The target was a lipocalin-like domain-containing protein from Burkholderiales, and the sequence used may represent a single domain of it. Its site was a stretch of β-sheet bearing several acidic side chains, flanked by one loop with an exposed phenylalanine and another with a small aliphatic patch.

Target sequence: MDSARLFGRWQAQFDAGAGGTPTQAALQLERNQQFGGSLSGTITRDAAKAQVAGDVDNGVFTLEESSDGNAITATWTGQIVEGSCGREIRGVWKSVPGHTEHDFVLRKQANWQ

The starting design, a helical minibinder of 63 residues: MTEEEKEIIEGIAYLYENYKELGKKETGREIREYYFRVMNLIDDPEIKELAFSMLKKIMEKLQ

Predicted complex (target, then binder):
Amino acid sequence: MDSARLFGRWQAQFDAGAGGTPTQAALQLERNQQFGGSLSGTITRDAAKAQVAGDVDNGVFTLEESSDGNAITATWTGQIVEGSCGREIRGVWKSVPGHTEHDFVLRKQANWQ
Amino acid sequence: MTEEEKEIIEGIAYLYENYKELGKKETGREIREYYFRVMNLIDDPEIKELAFSMLKKIMEKLQ
Repeated sequence: MDSARLFGRWQAQFDAGAGGTPTQAALQLERNQQFGGSLSGTITRDAAKAQVAGDVDNGVFTLEESSDGNAITATWTGQIVEGSCGREIRGVWKSVPGHTEHDFVLRKQANWQ
Repeated sequence: MTEEEKEIIEGIAYLYENYKELGKKETGREIREYYFRVMNLIDDPEIKELAFSMLKKIMEKLQ
């Protein structure tokens, strides 16, 4: 039930690109059909889509991303911002391989779903 | 069962037996990687359902 507050559309912003174009992505989250307490969905960057799957536990947000549907290609670790009513998540995105790290902010989009 | 399907099932079983040494965070990551592999690499619906049920059991242990 707590994860259900996270279903919907999110805008991701990353800290890369100070002085340049900000890196953004659209994230769609829904209930994982196989693991009912978990999250799944897609992330879209420009024309590219990737699968995601993850969980929220005690306010800790974890998401794994796979661009090929086989291996994890990035991980997201964050926390739901206190006082945001589940609408803002902040943390660190980390590429796999390469181990590049970027801070992220996820903000839930205001659309009636 | 194909060799790849067997390897996936055996890997999940190994994860079930060893999740405490990995810890909650890393076990969760492994579950999600297996989730992608099962979704995309297993075609036999009975084997797919078995694999997901095994992953669900591990997920329940992490709660």

All structures and outcomes described here came from a structural model and are plausible predictions, untested by experiment.

At the start, the binder's second helix lay across the sheet. Its F36 rested on target Q51, V52, A53, E64 and S66, its R32 formed salt bridges with target D55 and E64, and its K24 paired with target D57. Binder I31 and Y35, together with L55, K56 and M59 from the third helix, surrounded target F35. All substitutions below were made in the binder.

## Mutant 1: F52L

The substitution F52L gave a poorer predicted binder than the starting design and was dropped. Binder F52, in the third helix, lay against target Q34, and leucine kept that contact. A flat ring may have covered the glutamine better than a branched chain, but the contacts alone did not explain the difference.

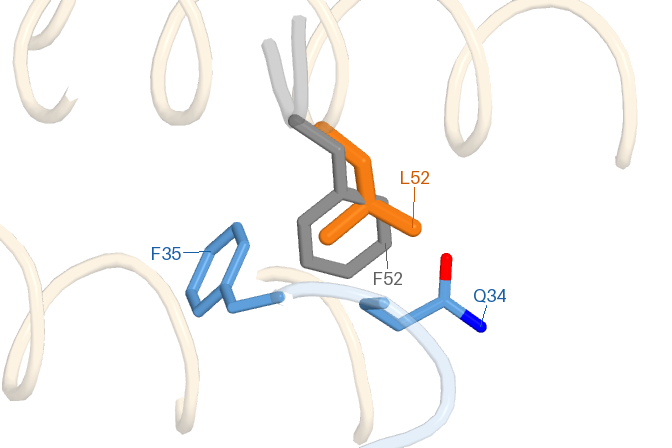
F52L near target Q34 and F35, with the old side chain in gray, the new one in orange and target residues in blue. Each close-up shows one of several predicted models, with close polar atoms joined by dashes; the discussion ignores those that don't recur across predictions.

## Mutant 2: K56R

K56R outperformed the starting design in silico by a wide margin. The lysine, in the third helix, had simply leaned on target F35. Arginine preserved that contact and added hydrogen bonds to the side chain and backbone of target Q34. Its planar guanidinium group, which donates hydrogen bonds in several directions, probably held this loop more securely. This mutant became the best design so far.

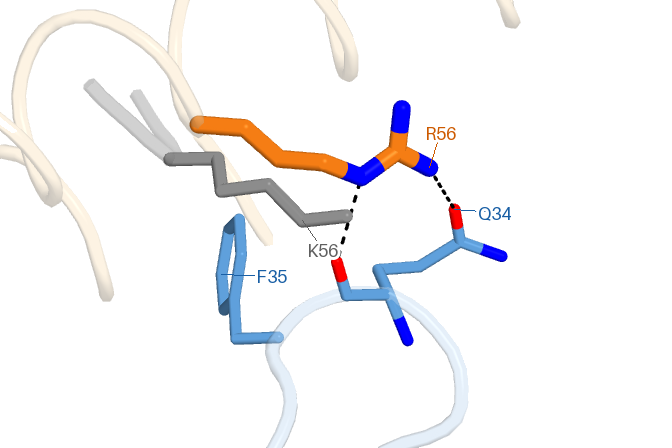
K56R beside target Q34 and F35.

## Mutant 3: R29Q/L41I

R29Q/L41I was computed to be unfavorable, and neither substitution was kept. In the second helix, binder R29 had rested against target E64 and I72, whereas glutamine only grazed these residues and T75. Binder position 41 remained at the fringe of target N70. Losing a long, positive side chain beside a glutamate was a plausible cause, although the substitutions were not tested apart.

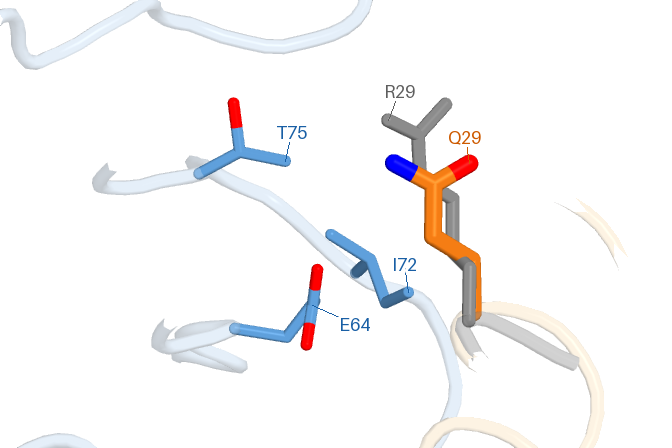
R29Q with target E64, I72 and T75.

## Mutant 4: E3K/E17A

E3K/E17A left predicted binding essentially unchanged and was not retained. Both positions lay in the binder's first helix and made no lasting contact with the target before or after. Making the binder less negative away from the interface brought no evident benefit, despite the acidic site.

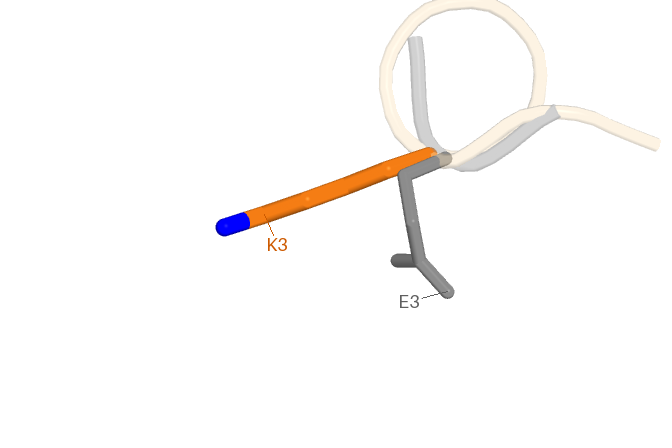
E3K, with no target residue near enough to be shown.

## Mutant 5: R37G/L55I

The mutant R37G/L55I was predicted to bind far worse than the best design so far. Binder R37 had lain against target N70 and hydrogen-bonded to it, while binder L55 had touched target F35. The mutant could not be placed reliably, so its contacts were unknown. Glycine removed the side chain at 37 and may have loosened the second helix, and β-branched isoleucine may have fitted the target ring poorly. Both were discarded.

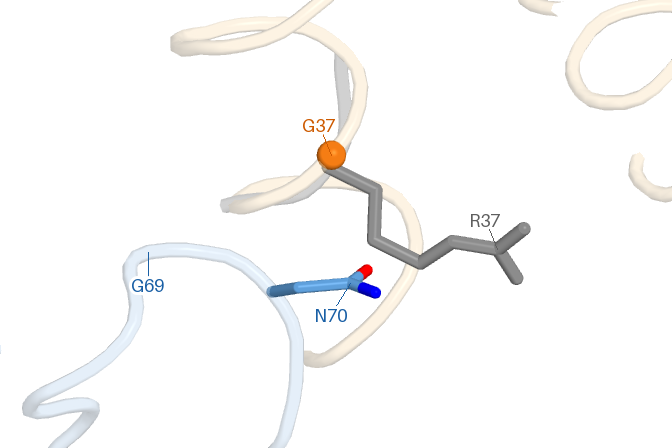
R37G near target G69 and N70.

## Mutant 6: E33L/F52L

Combining E33L with F52L produced a better predicted binder, and both were carried forward. Binder E33, in the second helix, had contacted target A71 and I72 and hydrogen-bonded to the I72 backbone. Leucine gave up that bond but offered the same nonpolar patch a hydrocarbon surface. Binder L52 still met target Q34.

Elsewhere, binder K24 regained its starting salt bridge with target D57, and binder F36 and M39 reached target G69 and Q34, respectively. Binder N40 lost its hydrogen bond to the target G69 backbone. Because F52L alone had been unfavorable in the starting design, E33L was the likelier source of the gain.

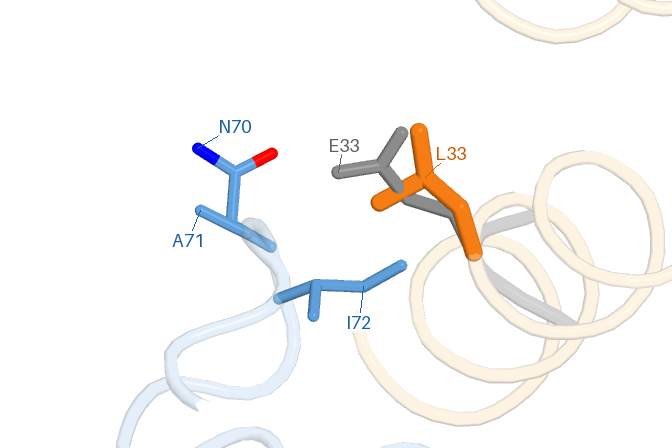
E33L beside target N70, A71 and I72.

## Mutant 7: E30Q

E30Q was computed to be neutral, leaving the best design so far in place. Although position 30 belonged to the binder's second helix, neither glutamate nor glutamine engaged the target consistently, and the charge there appeared to matter little.

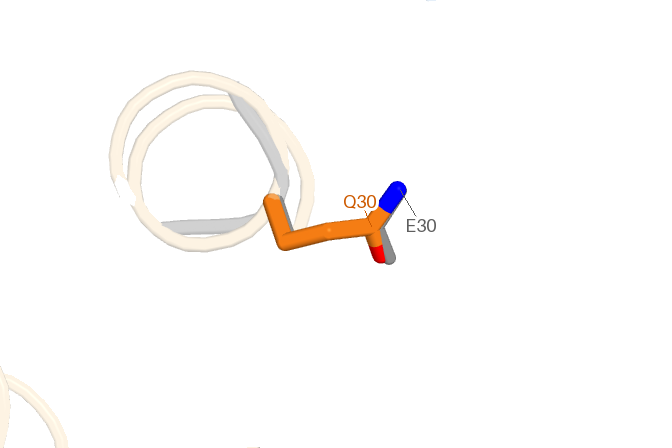
E30Q, with no target residue within drawing range.

## Mutant 8: L33N/Y35K/L52G

The triple mutant L33N/Y35K/L52G underperformed severely in silico and was rejected. Binder L33 had covered target A71 and I72, binder Y35 had spanned target N32, Q34, F35 and A53, and binder L52 had met target Q34. No dependable bound arrangement emerged for the mutant. Exchanging these side chains for an amide, a charged chain and glycine presumably removed useful nonpolar surface at both loops, but the share of each was unresolved.

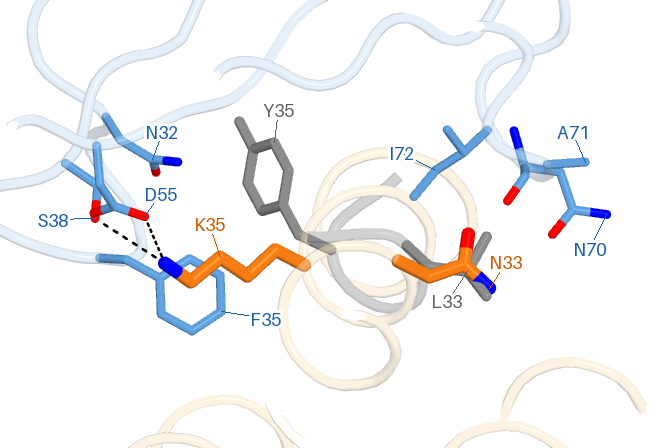
Y35K and L33N with target N32, F35, S38, D55, N70, A71 and I72.

## Mutant 9: F36L/L52Q/R56Q

With F36L/L52Q/R56Q, the design became a much poorer predicted binder, and the substitutions were set aside. Binder F36 had stretched over target Q51 to A53, E64 to S66, and G69, while binder L52 and R56 had engaged the loop bearing target Q34. The mutant's position on the target was too uncertain to assign new contacts. Leucine may have covered too little of the sheet, and the glutamines may have held the loop less well, in unknown proportion.

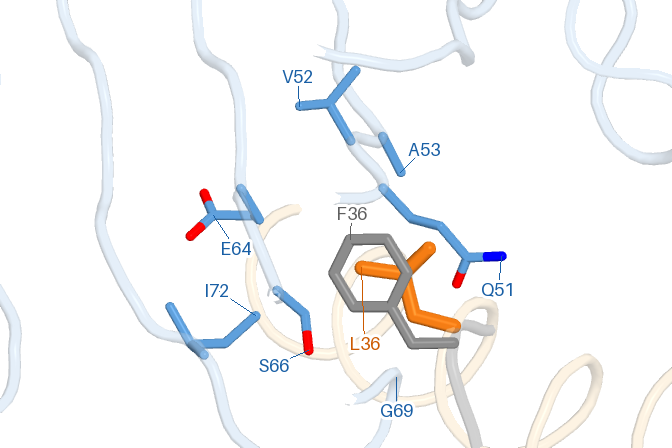
F36L among target Q51, V52, A53, E64, S66, G69 and I72.

## Mutant 10: E4T/K61L

E4T/K61L performed on a par with the best design so far in silico and was not adopted. The positions lay near the binder's ends, in the first and third helices, where neither the charged originals nor their uncharged replacements made persistent contact with the target.

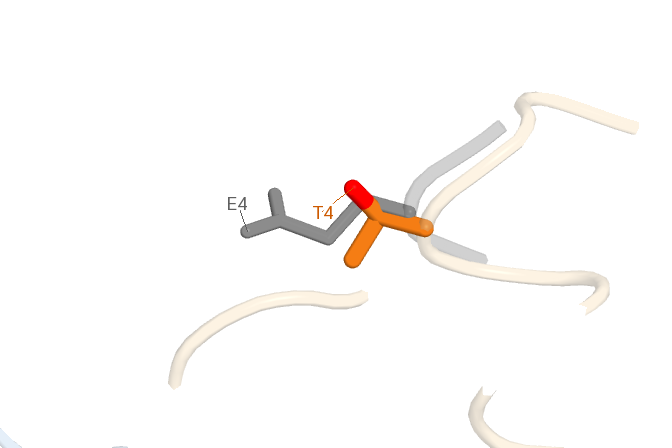
E4T, with no target residue close enough to appear.

## Mutant 11: F36Y

The single substitution F36Y was computed to be strongly unfavorable, so phenylalanine stayed. Its ring had occupied the middle of the site, over the target strands carrying A53 and E64, and with tyrosine the model found no convincing placement for the binder. The only chemical difference was a hydroxyl group. This suggested that the closely surrounded position had little room for the extra atom, or could not repay the cost of removing it from water.

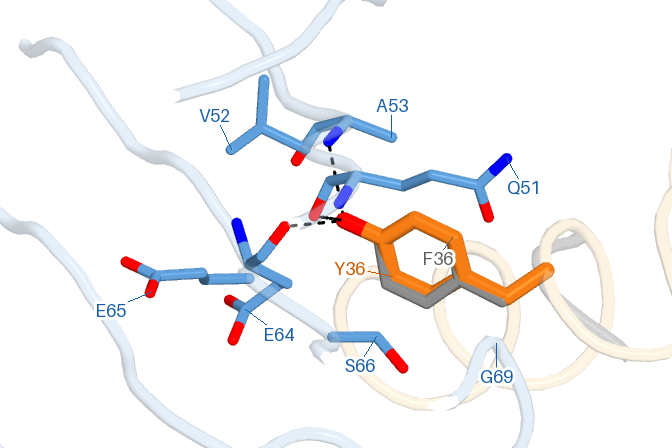
F36Y among target Q51, V52, A53, E64, E65, S66 and G69.

## Mutant 12: K24R

K24R made no appreciable difference to predicted binding, and lysine was retained. Either side chain reached from the second helix to form a salt bridge with target D57. A positive charge seemed sufficient for this pairing, in contrast to binder position 56, where arginine had found new hydrogen-bond partners.

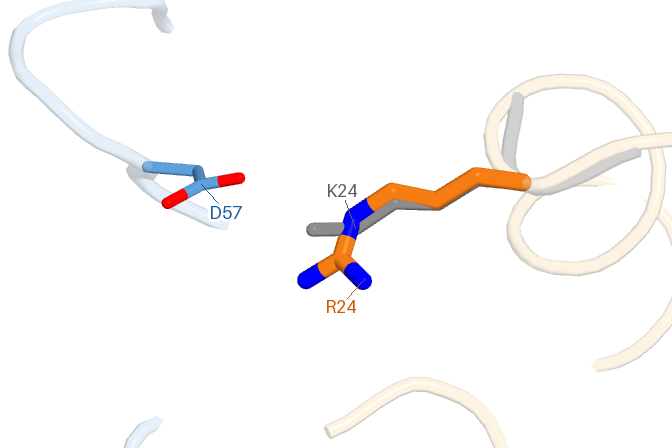
K24R opposite target D57.

## Mutant 13: E3K/V38A

E3K/V38A was predicted to bind about as well as the best design so far, which it did not replace. Neither position, in the first and second helices respectively, held a stable target contact in either form. Binder R37 gained a backbone-to-backbone hydrogen bond with target G69, and binder M39 lost touch with target Q34, without evident net effect.

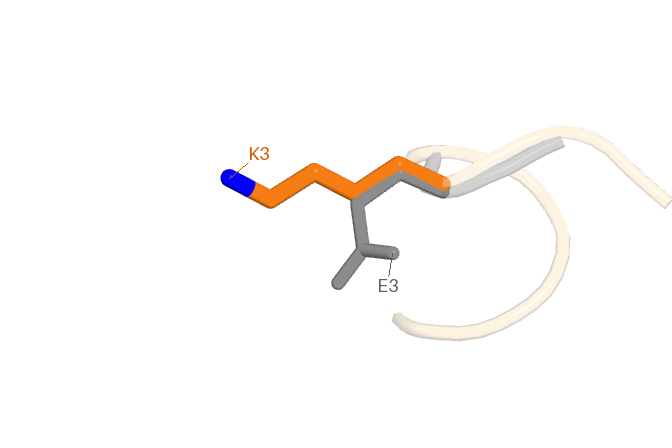
E3K, with no target residue near enough to be drawn.

## Mutant 14: L33A/L55A

L33A/L55A greatly underperformed in silico, and both leucines were kept. Binder A33 still touched target I72 but no longer reached A71, while binder A55 met target F35 with a much smaller side chain. Binder F36 also lost contact with target E65 and G69, and binder R37 lost a hydrogen bond to the target N70 backbone, although binder N40 regained its bond to G69. Trimming both leucines probably left the flanking loops poorly covered, but neither substitution was isolated.

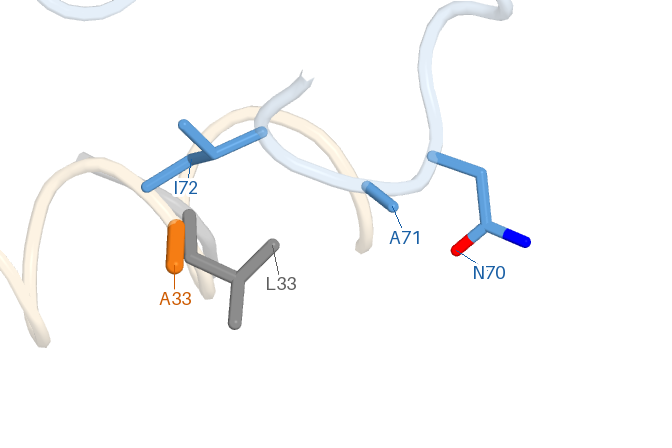
L33A beside target N70, A71 and I72.

## Mutant 15: G28K/L52F/E60R

G28K/L52F/E60R was predicted to bind better and became the best design so far. Binder G28, in the second helix, had made no sustained target contact, whereas lysine formed salt bridges with target D55 and D57. L52F restored the original ring against target Q34, and binder position 60 stayed clear of the interface.

Binder R56 now lay against target Q34 but lost its hydrogen bond to that residue's backbone, and binder M39 lost its Q34 contact. The new charge pairing and the restored ring were both plausible contributors, and the gain could not be assigned to any one substitution.

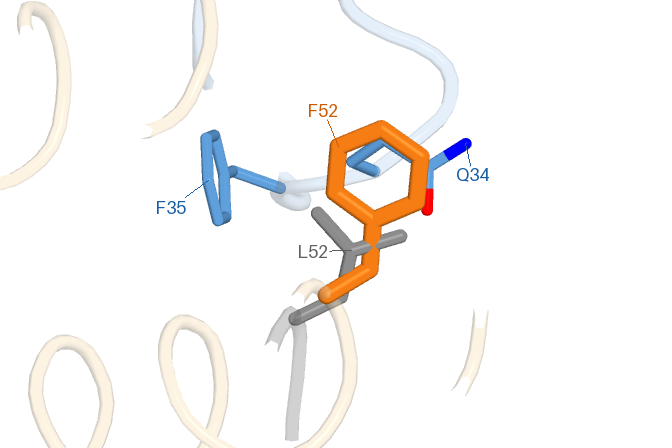
L52F near target Q34 and F35.

## Mutant 16: K24I/F36Y/L41A

K24I/F36Y/L41A yielded a far poorer predicted binder and was discarded. Isoleucine at 24 abolished a salt bridge with target D57, and alanine at 41 lost a glancing contact with target N70. Binder Y36 hydrogen-bonded to the backbone of target A53 and E64, but no longer lay closely against E64 and E65. Binder N40 regained its bond to the target G69 backbone. These added hydrogen bonds did not rescue the mutant, in keeping with the result for F36Y alone, though the other substitutions may also have contributed.

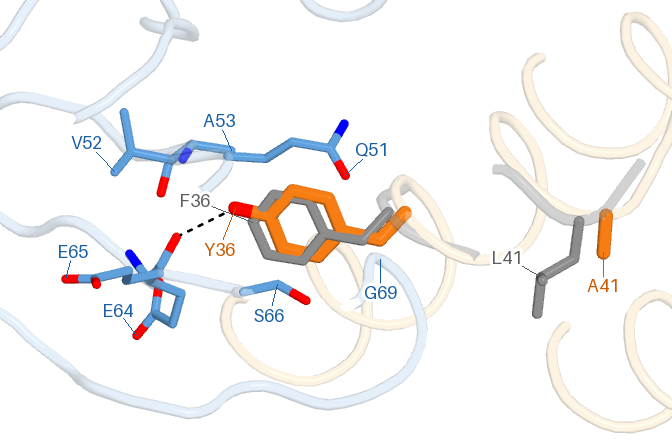
F36Y and L41A with target Q51, V52, A53, E64, E65, S66 and G69.

## Mutant 17: L33I/Y35L

The pair L33I/Y35L was computed to be highly unfavorable and was not kept. Binder I33 retained target I72 but lost A71, and binder L35 retained target Q34 and F35 but lost N32 and A53. Binder F36 exchanged contact with target E64 for I72, and binder R29 lost target I72. Binder N40 traded its close fit against target G69 for a backbone hydrogen bond. Both replacements were hydrophobic, so shape and reach probably mattered at one or both positions.

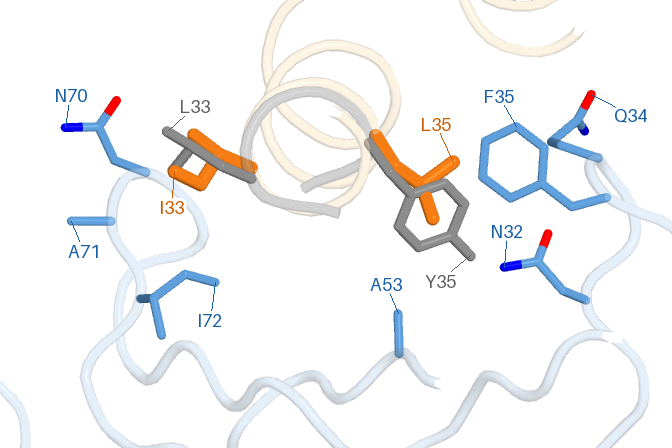
Y35L and L33I with target N32, Q34, F35, A53, N70, A71 and I72.

## The final design and the target's preferences

The best design overall was mutant 15, which carried G28K/E33L/K56R/E60R relative to the start, with F52 restored. It was predicted to bind far better than the starting design, and its interface was modelled with confidence.

Final sequence: MTEEEKEIIEGIAYLYENYKELGKKETKREIRLYYFRVMNLIDDPEIKELAFSMLRKIMRKLQ

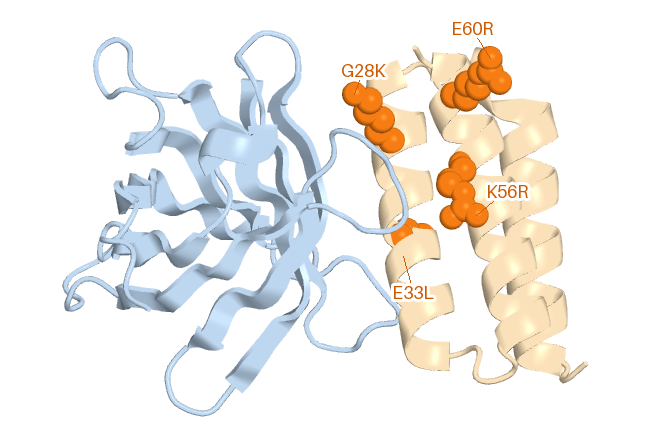
The final complex, with the target in pale blue, the binder in pale orange and side chains that differ from the start as orange spheres.

The predictions favored phenylalanine at binder position 36, spread over the target's sheet, with well-fitted side chains at both flanking loops. Against target A71 and I72, the preferred residue was leucine at 33. Around target Q34 and F35, they favored arginine at 56, the clearest single gain, and phenylalanine at 52. Binder Y35 and L55 also appeared valuable there, though they were changed only in combinations, and binder I31 and M59 completed the cluster untested.

The acidic stretch of target D55, D57 and E64 was best matched by positive side chains: lysine or arginine at binder position 24, together with K28, R29 and the unvaried R32. Binder R37 and N40 supplied hydrogen bonds to target N70 and Q51, respectively, while charge changes away from the interface made little difference by themselves. The predictions argued against a hydroxyl on the ring at 36, and against combinations that shortened or reshaped the side chains at binder positions 33, 35, 36, 37 and 55.